# Fitting a minibinder to a HIRAN domain-containing protein

The surface this binder covers is mostly beta sheet, bordered by helices and loops. It belongs to a HIRAN domain-containing protein from a Gemmatimonadota bacterium, and it offers acidic side chains, exposed backbone and a hydrophobic patch of tryptophan and leucine.

Target sequence: MTASWPYTFPSRAAEQLLGAPREVRIPRNGDRDLWFKGWCLGHAEGRKGPAAATSGVDVDIYLTVGKRLVAHVCQWSLRDGAGLAEDHRVAALESPSQTISWLKQDNAGRLGYLAKRAWVQACATWPGLRSEAVERVE

Starting minibinder, 71 residues: GVDLSEFTPEERAIIEEYLKEPAPNIFAIIRDVKLDKKKKIKEAGLSTPEKAEELEKLEKKLKKLRKQLSQ

In silico complex, binder last:
């Protein structure tokens, strides 16, 4: 049996620290939406180009009530009329180290600026994240 | 309290739900309010510069709220 992290941090304690969990629905390219109940642990955003730029990137990190991590990268561009183009990359992940590895895929194997900001914010929201990224012992 | 006077009634409803918690999660607030705004922008017939300005105004208001909640 393999316990997912954070195996020492029960859901009740998460509600005391993070408040009531909320429903989250995230589109996926070519897949059904990812739907879970949980908490946003960190959010970072950036615009591409000058002030009032019409495109940008959002990075979000979540903890689910099932004790999974979800990482979401949305690249978006504004369009005229009823348009807002979005490209969603999202994954449900088993561990902090898997989450970091997944985020590095967007930046040639290195953690990009926004992903790093979101991760730092997530660790501030739930400090056990860094200690839970160490090792799996079986 | 926090000053929510610059937010629309719909934005305030989202924020106030989080403020019911003993330690409000500012990152979750920013995420949910921006998501709601993006949804409304998709439905509106605004020009691209108007959409960009709407998001920028919201981001500035959320930055002020973040400062209030950190005090």

Every structure and outcome here is a computed prediction, with no lab measurement behind it.

The binder lays its second helix across the sheet, while its third helix reaches the target's Trp76, Leu78 and the loop around Asp80. Each step mutates the running best, initially the starting design, and only improvements are carried forward.

## Step 1: Lys38 and Ala52

The binder's lysine 38 goes to tyrosine and alanine 52 to glutamine. Lys38 forms a salt bridge with the target's Asp58 and rests on its Trp76 and Leu84, while the alanine only grazes the surface.

Predicted affinity drops sharply, and the variant has no reliable docked position. Losing the salt bridge may contribute, but either mutation could be responsible.

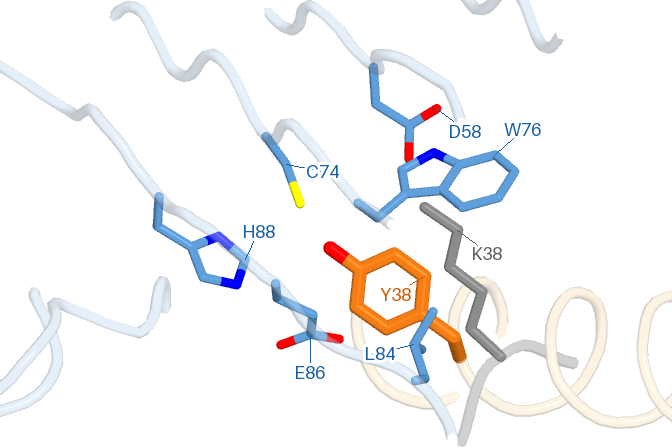
Lysine 38 to tyrosine near the target's Asp58, Trp76 and Leu84, with the old side chain gray, the new one orange and target residues blue. These views use one predicted model apiece and draw its polar contacts as dashes; the description keeps to bonds found in a majority of the models.

## Step 2: Leu35

Leucine 35, a second-helix residue with no consistent target contact, becomes alanine.

The variant is expected to bind about as strongly and is not kept. Alanine makes no lasting contact either, suggesting that the interface has little use for bulk here.

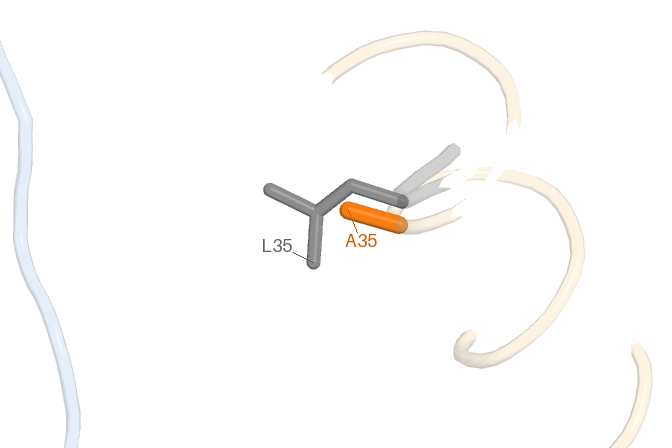
Leucine 35 to alanine, with no target residue close enough to draw.

## Step 3: Phe27

The binder's phenylalanine 27 becomes asparagine. Its ring lies against the target's Gly42 and Gln121.

With this mutation, the complex is predicted to form about as readily, so phenylalanine stays. Asn27 still touches the target's Gly42 but lets go of Gln121, a contact that seems dispensable in this design.

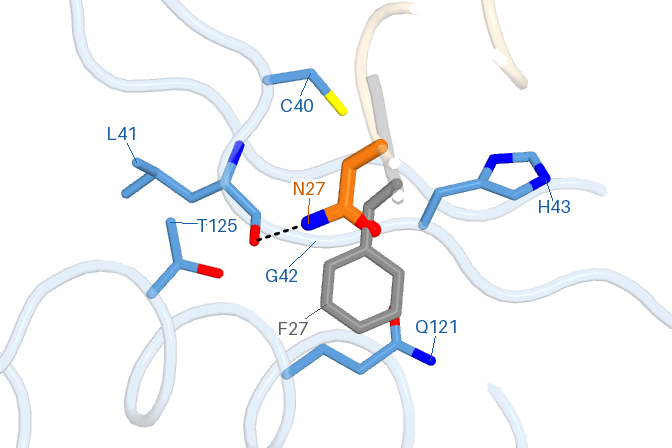
Phenylalanine 27 to asparagine beside the target's Gly42 and Gln121.

## Step 4: Glu21

The next mutation is glutamate 21 to proline, in a binder loop that leans on the target's Gly19.

The predicted outcome is a steep decline in binding, with no dependable placement on the target. Proline restricts the backbone and removes an amide hydrogen, so it may distort the loop leading into the second helix.

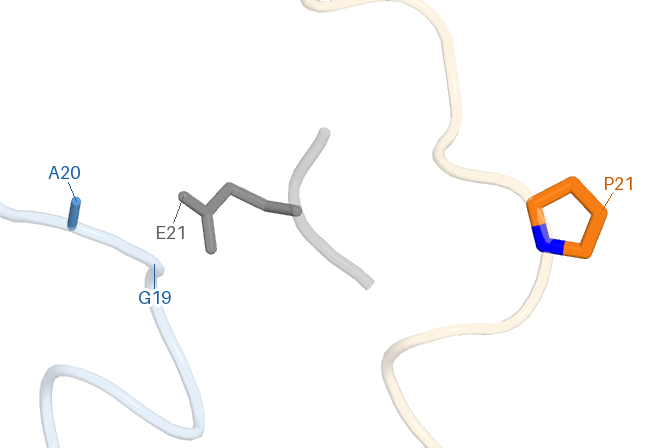
Glutamate 21 to proline, overlaid on the earlier design's pose near the target's Gly19 and Ala20.

## Step 5: Ile30

Isoleucine 30, which sits against the target's His43, becomes leucine.

The modeled complex suggests tighter binding, and Leu30 joins the running best. Leucine itself only brushes that histidine. Elsewhere, the binder's Lys38 gains a salt bridge to the target's Glu86 and Lys42 a backbone hydrogen bond to the target's Gly83, though Tyr18 loses its hydrogen bond to the target's Arg22. Leucine generally suits helices better than beta-branched isoleucine, which may help this helix settle.

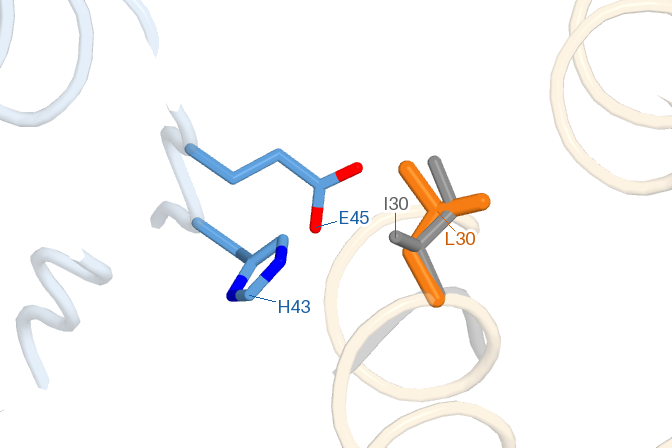
Isoleucine 30 to leucine near the target's His43 and Glu45.

## Step 6: Asn25 and Thr48

Asparagine 25 goes to phenylalanine and threonine 48 to methionine. Asn25 hydrogen-bonds to the backbone of the target's Cys40, while Thr48 touches the target's Thr54 and hydrogen-bonds with its Asp80.

The pair makes for a much worse predicted binder. Phe25 meets the target's Leu18 and Thr125, and Met48 the target's Leu78 and Asp80, but the hydrogen bonds at both sites disappear. Greasy contact seems a poor substitute, though the two effects cannot be separated.

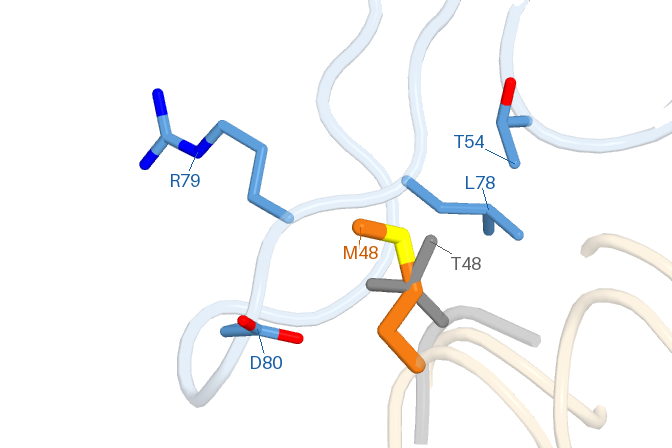
Threonine 48 to methionine among the target's Thr54, Leu78 and Asp80.

## Step 7: Phe27

Phenylalanine 27 to asparagine returns, now alongside Leu30. The ring still rests on the target's Gly42 and Gln121.

Predicted affinity goes down. Asn27 touches the target's Leu41 and Gly42 and hydrogen-bonds to the Leu41 backbone, but loses Gln121. The same mutation is neutral in step 3, so its effect appears to depend on the surrounding sequence in a way these contacts do not explain.

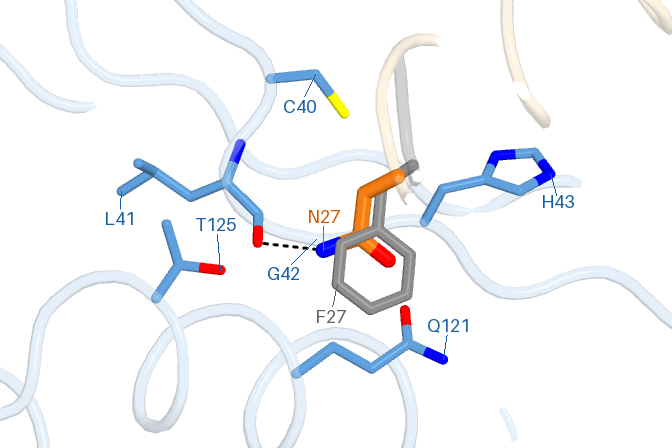
Phenylalanine 27 to asparagine near the target's Leu41, Gly42 and Gln121.

## Step 8: Glu59

Glutamate 59, on the binder's third helix, becomes leucine. The glutamate forms a salt bridge with the target's Arg47 but also sits near the like charge of its Glu45.

This variant is expected to bind far less strongly. Leu59 settles against the target's Trp76, and the binder's Glu56 takes over the pairing with the arginine. The original salt bridge appears to be worth more than the new packing and the relief from repulsion.

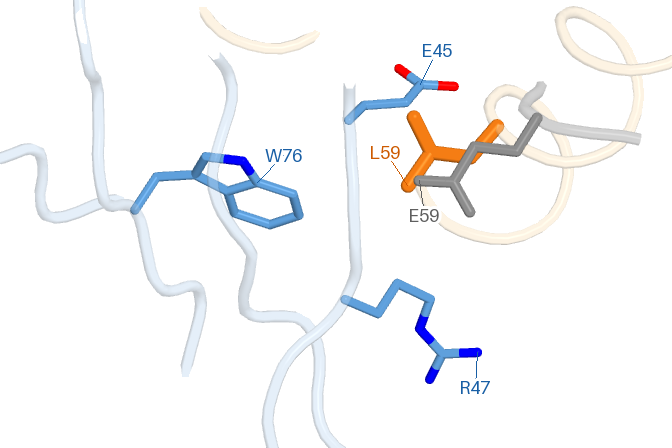
Glutamate 59 to leucine with the target's Glu45, Arg47 and Trp76.

## Step 9: Glu56

Glutamate 56 to lysine reverses a binder charge that only skims the target's Arg47.

After the reversal, the complex is predicted to form about as readily, and the running best stands. Lys56 finds no steady partner, which may be why the charge matters so little.

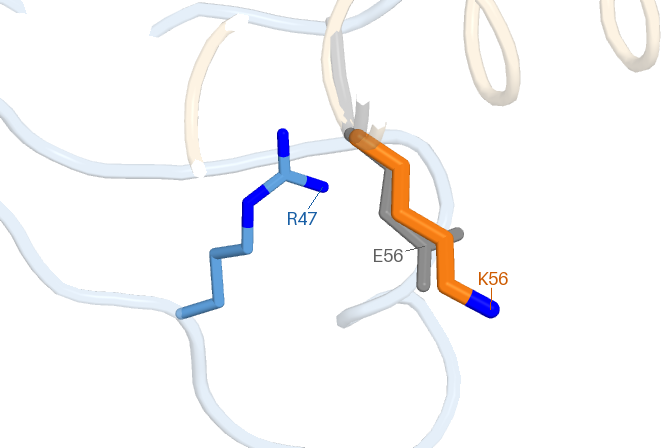
Glutamate 56 to lysine near the target's Arg47.

## Step 10: Leu55

The binder's leucine 55 becomes tyrosine. The leucine nestles against the target's Trp76 and Leu78.

The result is a large decline in predicted binding. Tyr55 keeps the tryptophan contact but loses the leucine, and the binder's Lys42 parts from the target's Gly83. A longer, rigid ring with a polar tip probably fits this patch poorly.

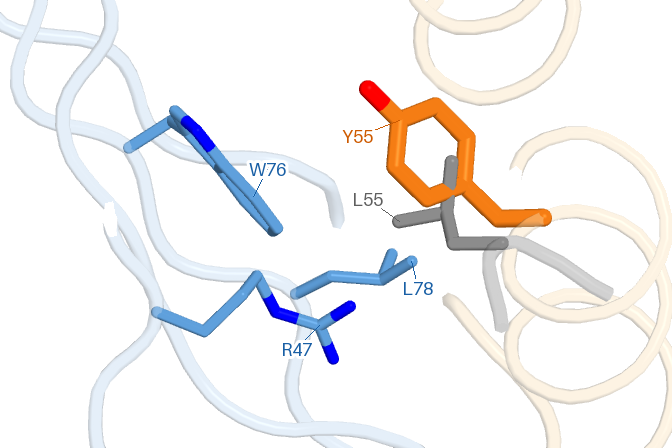
Leucine 55 to tyrosine beside the target's Arg47, Trp76 and Leu78.

## Step 11: Ala52

The binder's alanine 52 becomes glutamate. The alanine makes only glancing contact with the target's Arg47, Ala53 and Leu78.

The modeled complex points to much looser binding. Glu52 presses on the target's Thr54, while the binder's Lys42 and Leu46 lose backbone hydrogen bonds to the target's Gly83 and Gly81. The larger, charged side chain may push the binder off that loop, which would also fit the glutamine result in step 1.

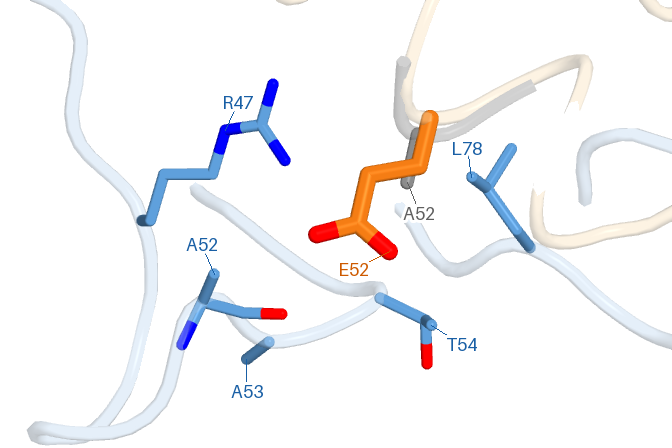
The binder's alanine 52 to glutamate near the target's Arg47, Thr54 and Leu78.

## Step 12: Leu55 and Glu59

Leucine 55 goes to glutamate and glutamate 59 to aspartate. Leu55 covers the target's Trp76 and Leu78, and Glu59 pairs with the target's Arg47.

Together they make for a far worse binder in the prediction, with no trustworthy bound arrangement. Putting charge on a hydrophobic patch and shortening a salt-bridging side chain are both plausible causes.

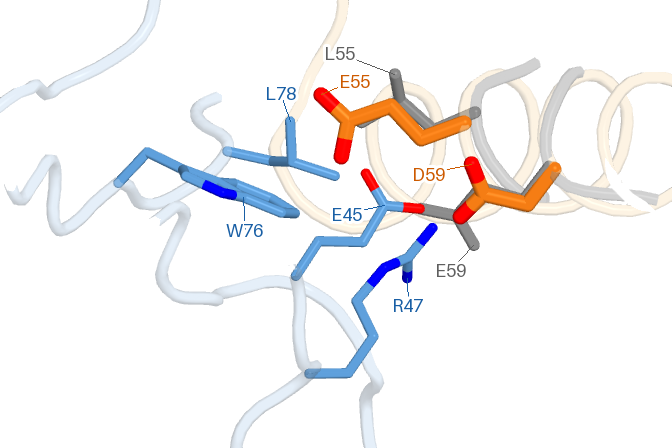
Leucine 55 to glutamate and glutamate 59 to aspartate, overlaid on the earlier pose by the target's Arg47, Trp76 and Leu78.

## Step 13: Ala28

Alanine 28, a second-helix residue in faint contact with the target's Cys40, becomes glycine.

Predicted affinity goes up, and Gly28 is carried forward with Leu30. Glycine hardly meets the target either, but the binder's Phe27 now reaches the target's Leu41 and His43, and Leu30 closes on that histidine too. The binder's Arg31 stops packing against the target's Asp60. Glycine usually costs helix stability, but removing a methyl group here may let its neighbors sit closer to the sheet.

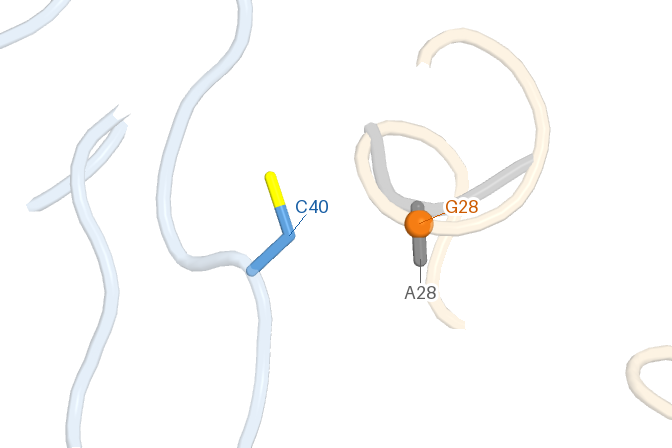
Alanine 28 to glycine beside the target's Cys40.

## Step 14: Arg31

The binder's arginine 31 becomes glutamine. The arginine lies along the target's Cys40 and Tyr62 and hydrogen-bonds to the tyrosine.

The variant is expected to bind much less strongly. Gln31 hydrogen-bonds to the target's Asp60 and Tyr62 but no longer touches Cys40. Hydrogen bonds alone apparently cannot replace arginine's reach and its positive charge near an aspartate.

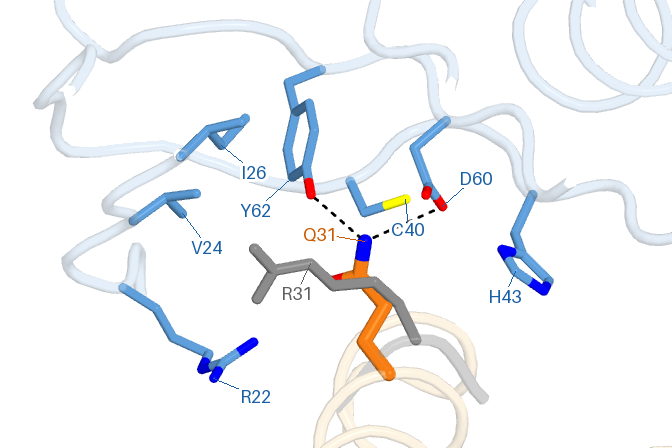
Arginine 31 to glutamine among the target's Cys40, Asp60 and Tyr62.

## Step 15: Leu30 and Arg31

Leucine 30 goes to phenylalanine and arginine 31 to valine. The leucine touches the target's His43, and the arginine its Cys40 and Tyr62.

With both mutations, the complex is predicted to form far less readily. Both new side chains meet the target's His43, and the binder's Thr48 and Lys51 lose some hydrogen bonding to the target's Asp80 loop. Given step 14, losing arginine is the likelier cause, though phenylalanine is not tested alone.

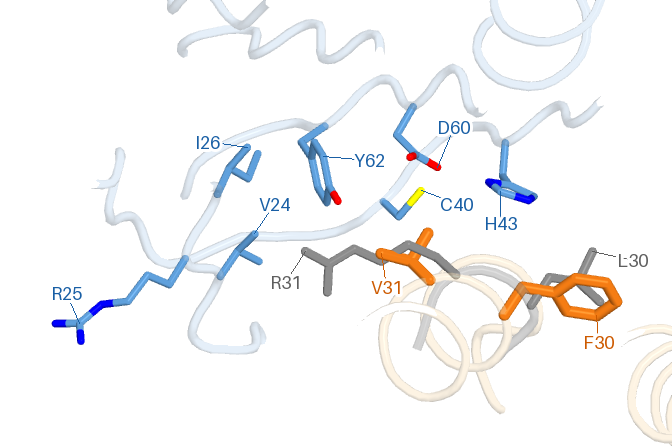
Leucine 30 to phenylalanine and arginine 31 to valine near the target's Cys40, His43 and Tyr62.

## Step 16: Asn25 and Arg31

Asparagine 25 becomes tyrosine and arginine 31 becomes tryptophan. Both original residues contact the target's Cys40, and the arginine also holds its Tyr62.

The computed outcome is a severe decline in binding, with no convincing docked structure. Two bulky aromatics may crowd a site suited to slimmer polar side chains, but their separate contributions are unknown.

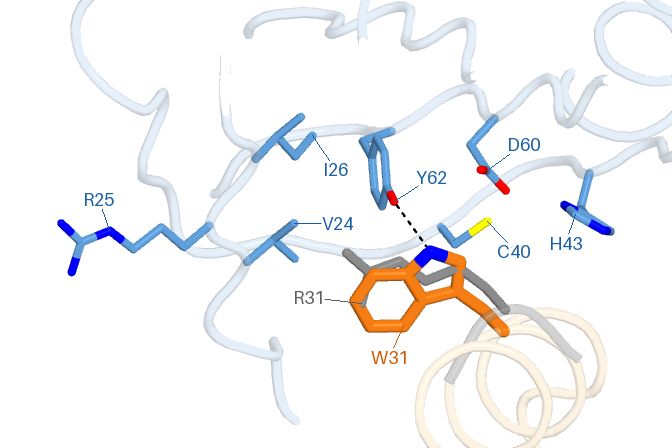
Arginine 31 to tryptophan near the target's Cys40, Asp60 and Tyr62.

## Step 17: Leu30 and Lys51

Leucine 30 goes to aspartate and lysine 51 to arginine. Leu30 rests on the target's His43, while Lys51 crosses the target's Leu78 and hydrogen-bonds to the backbone of its Arg79 and Gly83.

Modeling suggests greatly loosened binding and leaves the binder's position uncertain. Aspartate is a poor helix former, and arginine's broad tip may not fit where lysine's does. Either could account for the loss.

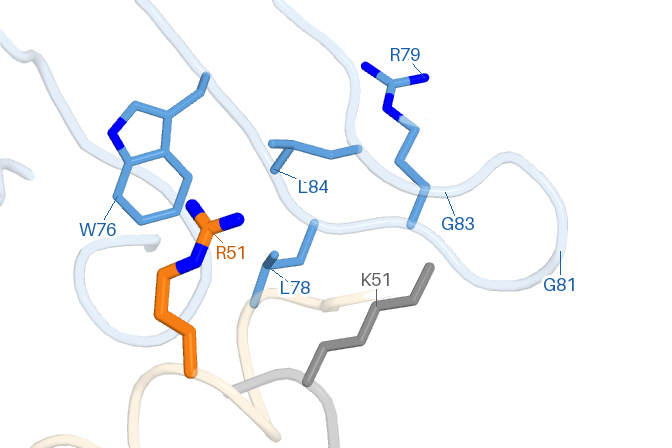
Lysine 51 to arginine, overlaid on the earlier pose by the target's Leu78, Arg79 and Gly83.

## Step 18: Ser47

Serine 47, a binder loop residue just within reach of the target's Asp80, becomes tyrosine.

This makes for a worse predicted binder. Tyr47 hydrogen-bonds to the backbone of the target's Ala51 and lies against its Leu78, Arg79 and Asp80. However, the binder's Lys34, Lys38 and Thr48 lose packing against the target's Glu45, Trp76 and Thr54, respectively. The ring seems to win local contacts at the expense of the wider fit.

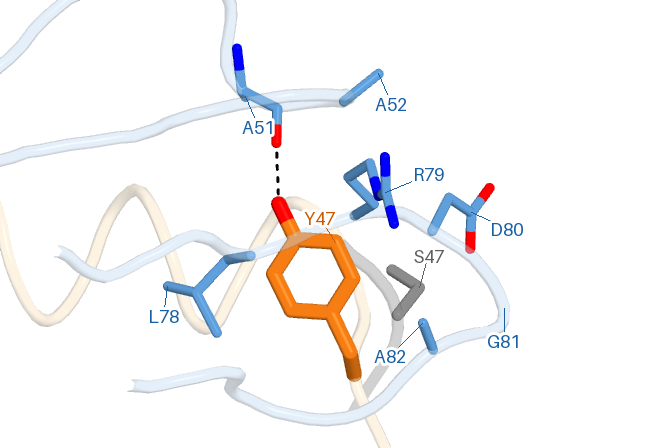
Serine 47 to tyrosine among the target's Ala51, Leu78, Arg79 and Asp80.

## Step 19: Phe27 and Glu56

Phenylalanine 27 goes to asparagine and glutamate 56 to lysine. Phe27 now touches the target's Leu41, Gly42, His43 and Gln121, while Glu56 has no steady partner.

Predicted affinity rises, and both mutations are kept. Asn27 lies along the target's strand from Cys40 to Gly42, hydrogen-bonding to the backbone of its Leu41 and His43 and to its Thr125. Lys56 only grazes the target's Arg47. The binder's Arg66 gains hydrogen bonds to the target's His43 and Gln121, while Leu30 slips off that histidine.

Asparagine's hydrogen bonds, perhaps enabled by neighboring Gly28, are a tempting explanation. However, neither mutation is tested alone with Gly28 present, so the credit belongs to the pair.

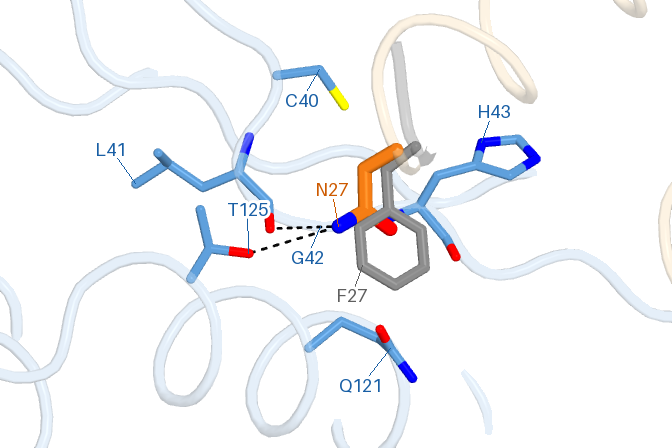
Phenylalanine 27 to asparagine with the target's Leu41, His43 and Thr125.

## What this target wants from a binder

The best design comes from step 19 and is predicted to bind far better than the start. It carries isoleucine 30 to leucine, alanine 28 to glycine, phenylalanine 27 to asparagine and glutamate 56 to lysine.

Final sequence: GVDLSEFTPEERAIIEEYLKEPAPNINGILRDVKLDKKKKIKEAGLSTPEKAEELKKLEKKLKKLRKQLSQ

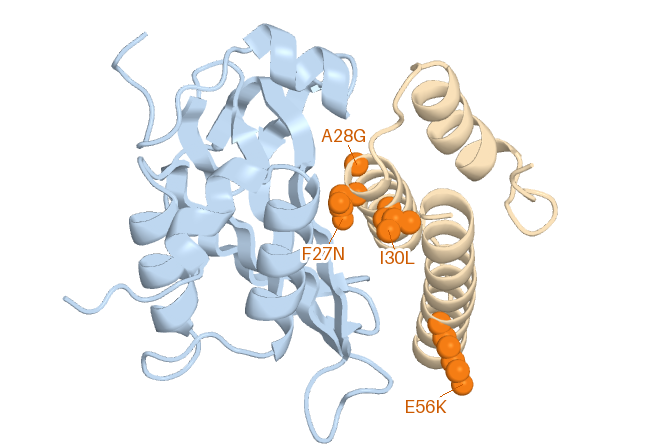
The final complex, with the target pale blue, the binder pale orange and side chains that differ from the start as orange spheres.

Along the target's strand from Cys40 to His43, the predictions favor a close, largely polar fit. The binder's Asn25 bonds to exposed backbone, and Arg31 supplies a long, positive side chain against the target's Cys40 and Tyr62. Glycine is favored at binder position 28 and leucine at 30. Asparagine at 27 comes out ahead only in the company of Gly28 and Lys56.

Across the sheet, the favored designs match charges: the binder's Lys34, Lys38 and Lys42 face the target's Glu45, Asp58 and Glu86, and the binder's Glu59 pairs with the target's Arg47. Around the target's Trp76, Leu78 and adjoining loop, they keep a hydrophobic leucine at binder position 55, a small alanine at 52, and the hydrogen bonds of Thr48 and Lys51.

The predictions disfavor replacing the binder's Arg31, Leu55 or Glu59, adding bulk at 47 or 52, and placing proline at 21. Aromatics at 25 also fare badly, though they are tried only alongside other mutations. On this surface, small changes that appear to help existing contacts settle tend to do better than large side chains that make new ones.